Side-chain swaps in a minibinder for a Roseovarius antitoxin

An exposed strand edge needs backbone hydrogen-bond partners, a nonpolar patch needs cover from water, and arginines need compatible polar neighbors. This site on a Roseovarius antitoxin presented all three problems to a 68-residue minibinder.

Target sequence: MPIDLTPVPEISTDHFRSHLRDYLDLVRGGEERFLITRRGRAMAGLVPAHEARACWRVARSSEAYAEWKVLHRLNEERDLRRRVMEEAEAARRKEFEERG

Starting binder: MRFGVIVVPESEENIELLEELVQKLLDMIERAEDNGRSEEEVEEAFEKVNEASARGDREALEEILKSI

Modelled complex:
């Protein structure tokens, strides 16, 4: 499976401000990213630190970008395979519990 | 994205600092968008916060909070 292209959820600046800590906690948990909008325009993204560190490495070197793209793709394929295996294990455990 | 990203740090202590910083960043965004003020000031603030947050630098986050 190539890189997941699911659109990033959008939240307004007003909504973000009203629930600020909740959104920060969701992103820290590693499962969510958000695009913060105002008047229909994307103002900023909300991302966890480990993704920001990966992106900054690429932005610092255009020559490293091609290498990063290849490595990133391979890492995403490896991570996807691992998640598929983890999901299959979880599903098998859930089925056992239901019969159990 | 007009101004970049808000980087969420991993530690609870740094998230508390970031919460206050984000309030100020959102205020800066609103002023820049509504009044046509310098986007460079907003971009500079985002860069400083993002670098400190990404490396988990609590002291840097505290210093930035005092300056913006």
């Amino acid at each position: 499976m190539p890189i997941d292209l699911t659109p990033v959820p959008e939240i307004s600046t007003d909504h973000f401000r009203s629930h600020l800590r909740d959104y920060l906690d969701l992103v820290r948990g590693g499962e969510e990213r958000f695009l913060i909008t105002r008047r229909g325009r994307a103002m900023a993204g909300l991302v966890p630190a480990h993704e920001a560190r990966a992106c900054w490495r690429v932005a610092r070197s255009s020559e490293a970008y091609a290498e990063w793209k290849v490595l990133h793709r391979l890492n995403e394929e490896r991570d996807l395979r691992r998640r598929v295996m983890e999901e299959a294990e979880a599903a098998r455990r859930k089925e056992f519990e239901e019969r159990g | 994205m007009r101004f970049g990203v808000i980087v969420v740090p991993e530690s609870e202590e740094n998230i508390e600092l970031l919460e206050e910083l984000v309030q100020k960043l959102l205020d800066m965004i609103e002023r820049a968008e509504d009044n046509g003020r310098s986007e460079e000031e907003v971009e500079e603030a985002f860069e400083k916060v993002n670098e400190a947050s990404a490396r988990g630098d609590r002291e840097a986050l505290e210093e930035i909070l005092k300056s913006i």

Nothing here was measured at the bench: all structures and outcomes are computed predictions.

In the starting model, the binder's strand paired with the target backbone around G45 and V47. Its first helix lay across target F16, L20 and L24, with acidic side chains reaching R17, R21, R38 and R39, and its second helix touched target W56. Each design was compared with the parent, the best sequence up to that point. All swaps are in the binder.

V5D + D34E was strongly disfavored by the calculation. Binder V5, in the strand, had packed against target G45 and V47, while D34, in the first helix, had formed salt bridges with R38 and R39. The variant could not be placed reliably. Since D34E kept its charge, a carboxylate on a nonpolar surface seemed the likelier problem.

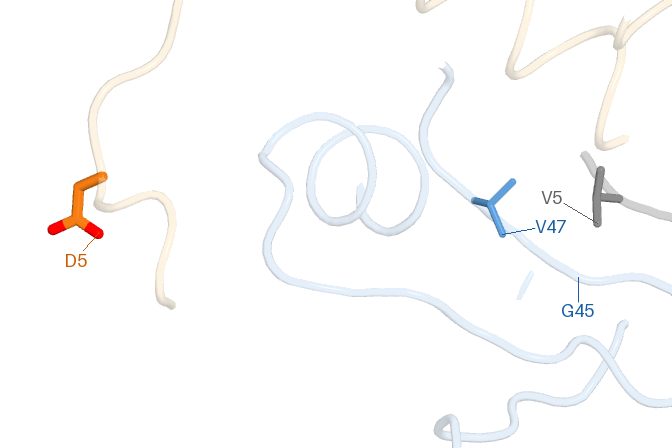
V5D, overlaid on the parent's pose, near target G45 and V47, with the old side chain gray, the new one orange and target residues blue. Dashes in these pictures mark polar contacts in a single prediction; the text follows the consensus of the predictions, so the two can differ.

I6V + E33K underperformed badly in silico. Binder I6 had hydrogen-bonded through its backbone to target G45 and V47 and rested its side chain on L46. Helical E33 had touched target M43 and paired with R38. No dependable complex emerged; the shorter side chain, the lysine facing an arginine, or both could have been responsible.

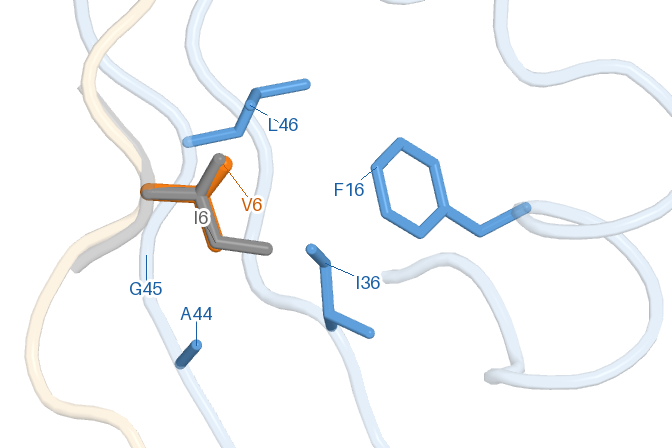
I6V with target F16, I36, A44, G45 and L46.

With V5G + L26M, predicted binding was much weaker. Glycine only grazed target A44 and G45, giving up the valine's contact with V47. In the first helix, methionine kept the leucine's contacts with target F16 and R17 but lost T13. Reduced packing and a more flexible strand may both have contributed.

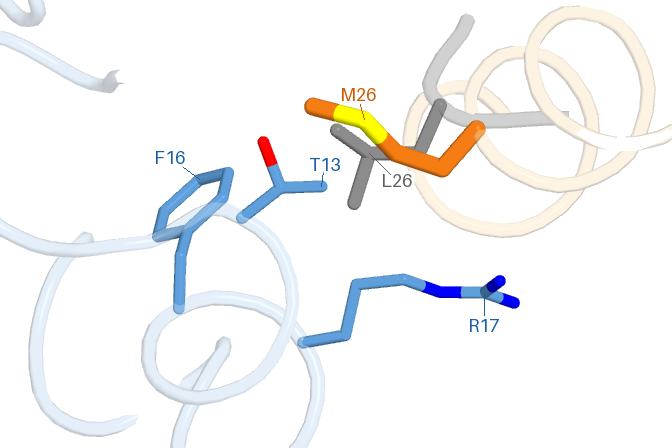
L26M with target T13, F16 and R17.

I6Y + I29F was far inferior by the score. Aromatic rings replaced the isoleucines that had lain against target L46 and M43, respectively, and the binding arrangement became uncertain. Crowding was plausible, but could not be assigned to either ring.

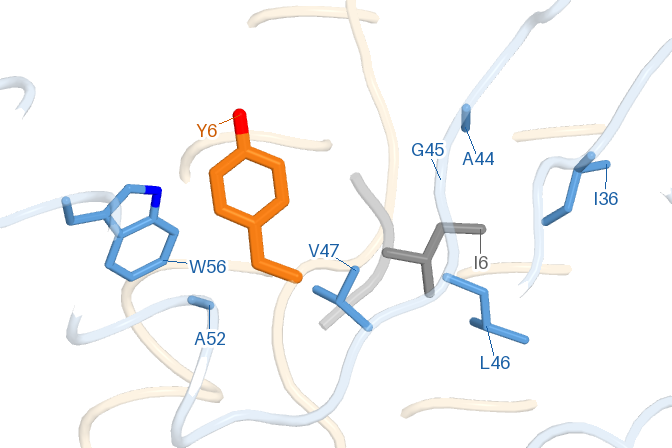
I6Y, overlaid on the parent's pose, among target I36, A44, G45, L46, V47, A52 and W56.

Q23G + A54I was favored by the calculation and became the parent. In the first helix, glycine gave up the glutamine's hydrogen bond to target R17 and most of its contact with L20. In the second, isoleucine kept the alanine's packing on target W56 and backbone hydrogen bond to R53, and also reached A52. Extra nonpolar burial may have outweighed the losses, although neither swap was tested alone.

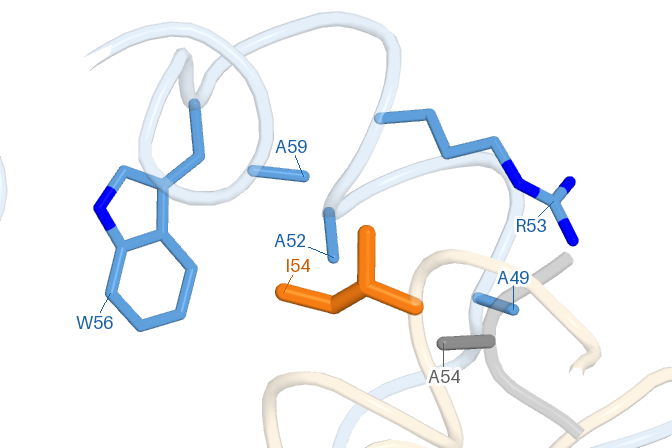
A54I with target A49, A52, R53, W56 and A59.

G4F + E16D outperformed that parent in silico and replaced it, carrying all four swaps forward. Binder F4 kept the glycine's backbone hydrogen bond to target G45 and added one to M43. Neighboring F3 gained packing on target L35, A42 and A44, while binder M1 and R2 lost contacts. Helical position 16 only brushed target R21 before and after. Phenylalanine favors strand geometry more than glycine does, so a better-ordered strand was a reasonable inference.

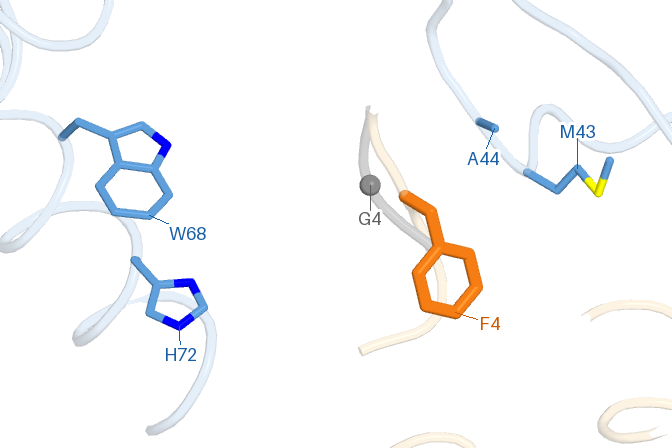
G4F with target M43, A44, W68 and H72.

I15A + I29M left predicted binding essentially unchanged, and the parent stayed. Alanine surrendered the isoleucine's packing on target R21 and L24, while methionine preserved the contact with M43. Binder E30 gained a hydrogen bond to target T13. Either the packing at position 15 mattered little or its loss was offset.

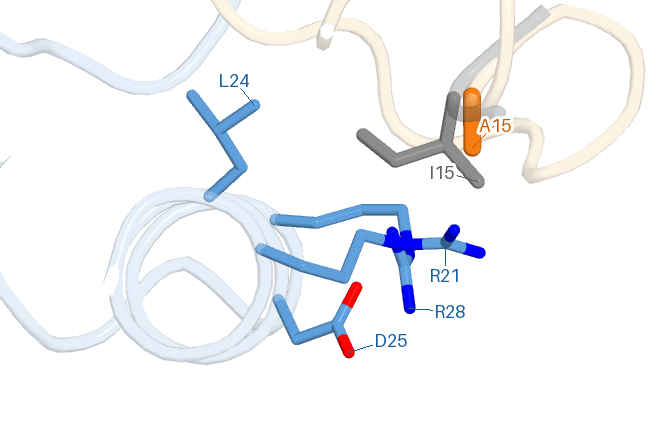
I15A with target R21, L24, D25 and R28.

L18W + E19H was heavily disfavored by the calculation. Tryptophan packed on target L20 and L24, where leucine had only skimmed L24. Next door in the first helix, E19 had lain along target L20, R21 and L24 and formed a salt bridge with R21; histidine retained only L20. The larger nonpolar contact apparently could not make up for this, or the ring brought strain of its own.

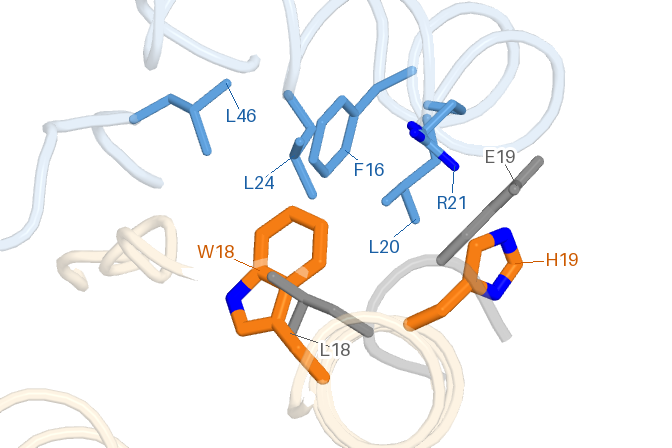
E19H and L18W with target F16, L20, R21, L24 and L46.

For F4M + E19D, predicted binding was far weaker. Methionine maintained the backbone bonds to target M43 and G45. Aspartate kept the negative charge but touched only L20, losing the salt bridge to R21. Binder D16 paired with that arginine instead, without rescuing the design. Position 19 appeared to need reach as well as charge.

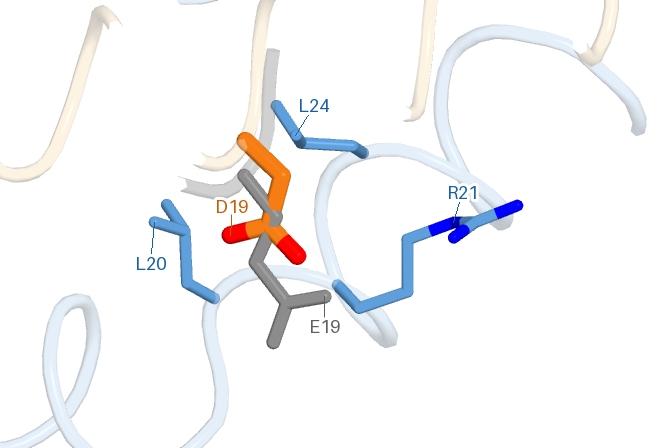
E19D with target L20, R21 and L24.

I6K + E12L underperformed by a wide margin in silico. Lysine put a charge where isoleucine had met target L46, and leucine removed an acid from the binder loop beside R28. The model offered no trustworthy placement, so the cost of burying a charge remained only a possible explanation.

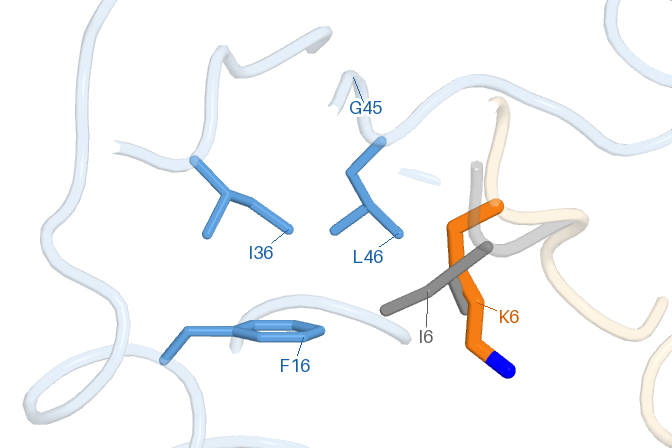
I6K with target F16, I36, G45 and L46.

R2H + E10D was inferior by the score. Near the binder's N-terminus, arginine had hardly touched target M43, and histidine made only glancing contact with M43, Y65 and K69. In the loop after the strand, D10 retained the glutamate's salt bridge to target R53 and backbone hydrogen bond to R28. These contacts did not explain the decline.

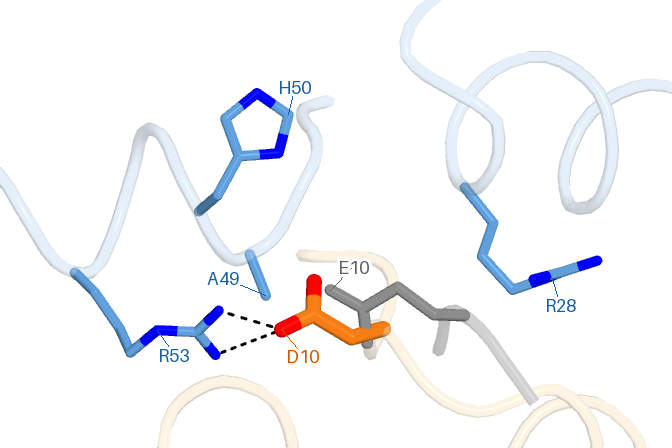
E10D with target R28, A49, H50 and R53.

E12F + E19Q gave much weaker predicted binding. Phenylalanine lay against target R28, as the glutamate had. Glutamine, close to glutamate in length, still packed on target L20 and R21 but lost L24 and the salt bridge. Binder D16 again paired with R21. Length without charge seemed insufficient at position 19, though the loop had lost an acid too.

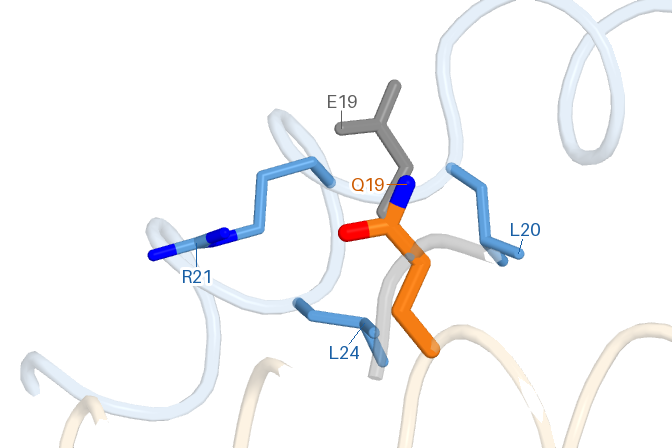
E19Q with target L20, R21 and L24.

The calculation disfavored F4M + E12Q. The backbone bonds at position 4 again survived, and Q12 replaced packing on target R28 with a hydrogen bond. As in the earlier F4M design, binder E30 lost its packing on target R38 and D34 its salt bridge to R39. The smaller setback here, with E19 intact, was consistent with E19D having added to the earlier one.

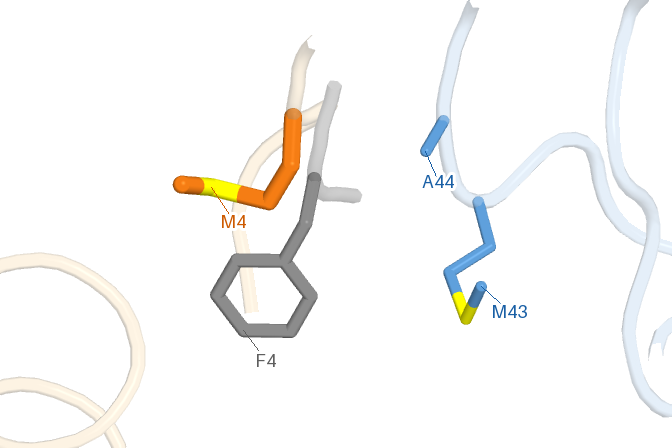
F4M with target M43 and A44, the old binder overlaid on the new pose.

I6M + D16Y was markedly inferior by the score. Methionine preserved the backbone bonds to target G45 and V47 and the packing on L46, while tyrosine packed on R21, which aspartate had scarcely reached. The contacts offered no clear cause. Isoleucine's particular size and branched shape might matter, which would fit every replacement tried at position 6.

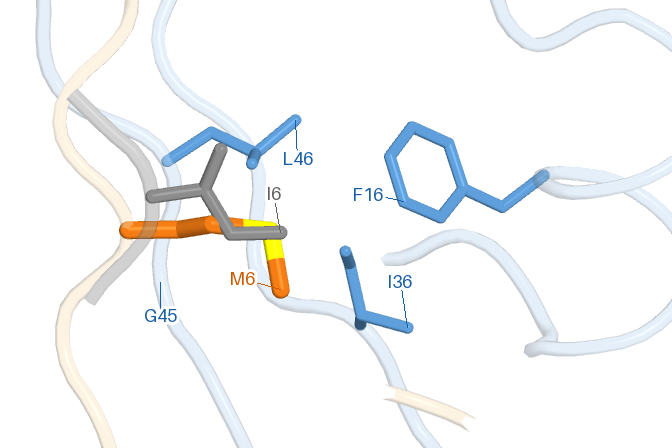
I6M with target F16, I36, G45 and L46.

E19D + L26R underperformed severely in silico, and no reliable binding geometry was found. Besides shortening the acid that had reached target R21, it put a positive charge where leucine had packed against F16 and R17. An arginine there would be expected to suit neither the aromatic patch nor its like-charged neighbor.

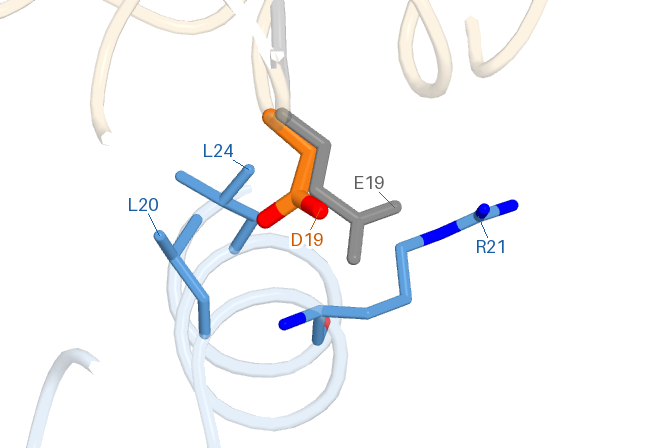
E19D, overlaid on the parent's pose, with target L20, R21 and L24.

Predicted binding was weaker with I15Y + E33S. Tyrosine kept the contacts with target R21 and L24 and added R28, while serine exchanged salt bridges to R38 and R41 for a hydrogen bond to R38. Given the earlier tolerance of alanine at position 15, the lost charge was a plausible cause, though the ring's bulk could not be excluded.

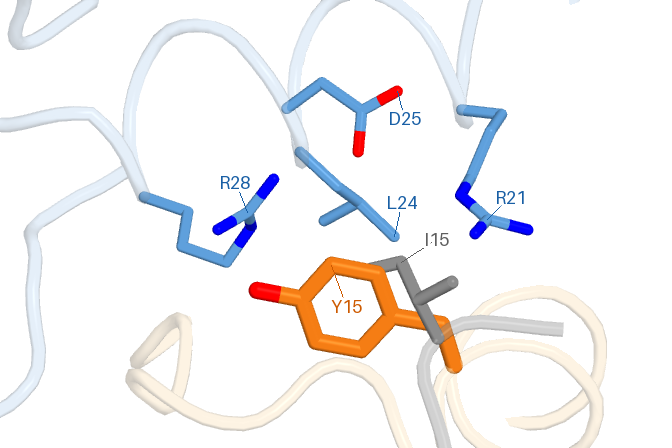
I15Y with target R21, L24, D25 and R28.

I29L + E30R was disfavored by the calculation. Binder residue 29 shifted its packing from target M43 to R38. Arginine at position 30 found a salt bridge with target D14, but the glutamate's bridge to R17 and packing on R38 disappeared, as did the link from binder D34 to R39. A positive charge probably fitted poorly among these arginines.

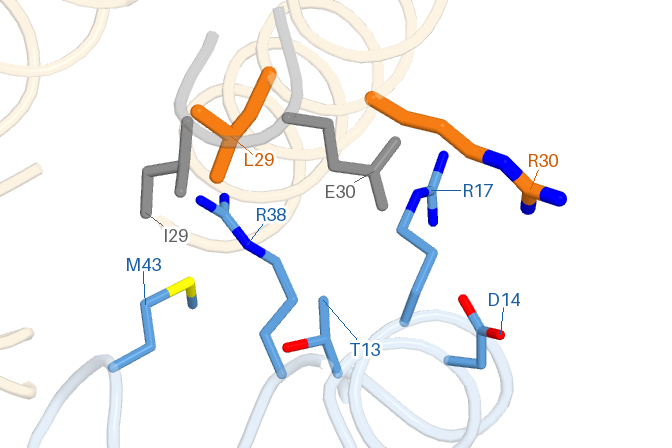
E30R and I29L with target T13, D14, R17, R38 and M43.

M1S + E10D was level with the parent by the score and was not carried forward. Serine hydrogen-bonded to target R41, whereas the terminal methionine had lacked a stable partner. D10 held the salt bridge to target R53 but lost the backbone bond to R28. The shorter acid was thus tolerated in this pairing, hinting that R2H had contributed to the earlier decline.

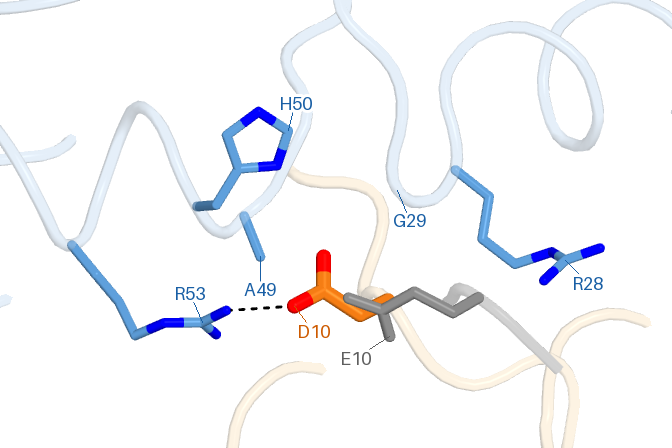
E10D with target R28, G29, A49, H50 and R53.

The best design overall was Q23G + A54I + G4F + E16D, which outperformed the starting binder in silico and had a confidently modelled interface.

Final binder: MRFFVIVVPESEENIDLLEELVGKLLDMIERAEDNGRSEEEVEEAFEKVNEASIRGDREALEEILKSI

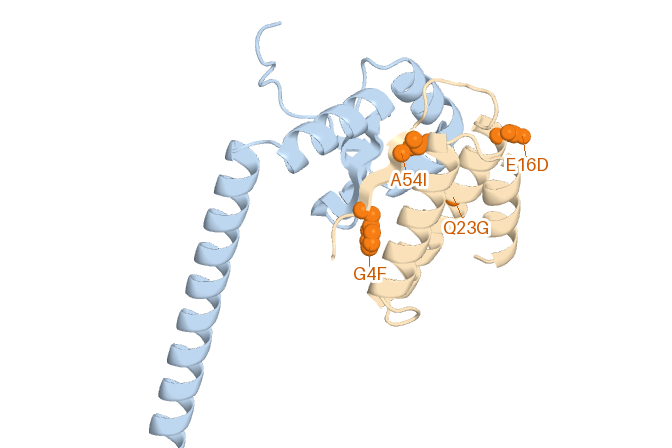
The final complex, with the target pale blue, the binder pale orange and side chains that differ from the start shown as orange spheres.

Because the swaps came in pairs, preferences at single positions remain inferences. The predictions favored a binder strand bonded to the backbone of target M43, G45, V47 and A49, with phenylalanine at position 4 and branched nonpolar side chains at 5 and 6, facing V47 and L46. Binder F3, V7 and V8 supplied further packing but were never varied. Isoleucine at 54 accompanied an improvement when it was introduced beside target A52 and W56.

Along the first helix, the predictions favored nonpolar cover for target F16 and L20, provided by V22 and L26, and acids facing the arginines. The clearest case was E19, with both the length and the charge to engage target R21, followed by E30 near R17 and E33 near R38 and R41. Positions 1, 10, 15 and 29 each tolerated a substitution. The changes to avoid, by these calculations, were charge or glycine at 5, any of the tested replacements for I6, shortening or neutralizing E19, removing the acid at 12, and positive charge at 26, 30 or 33.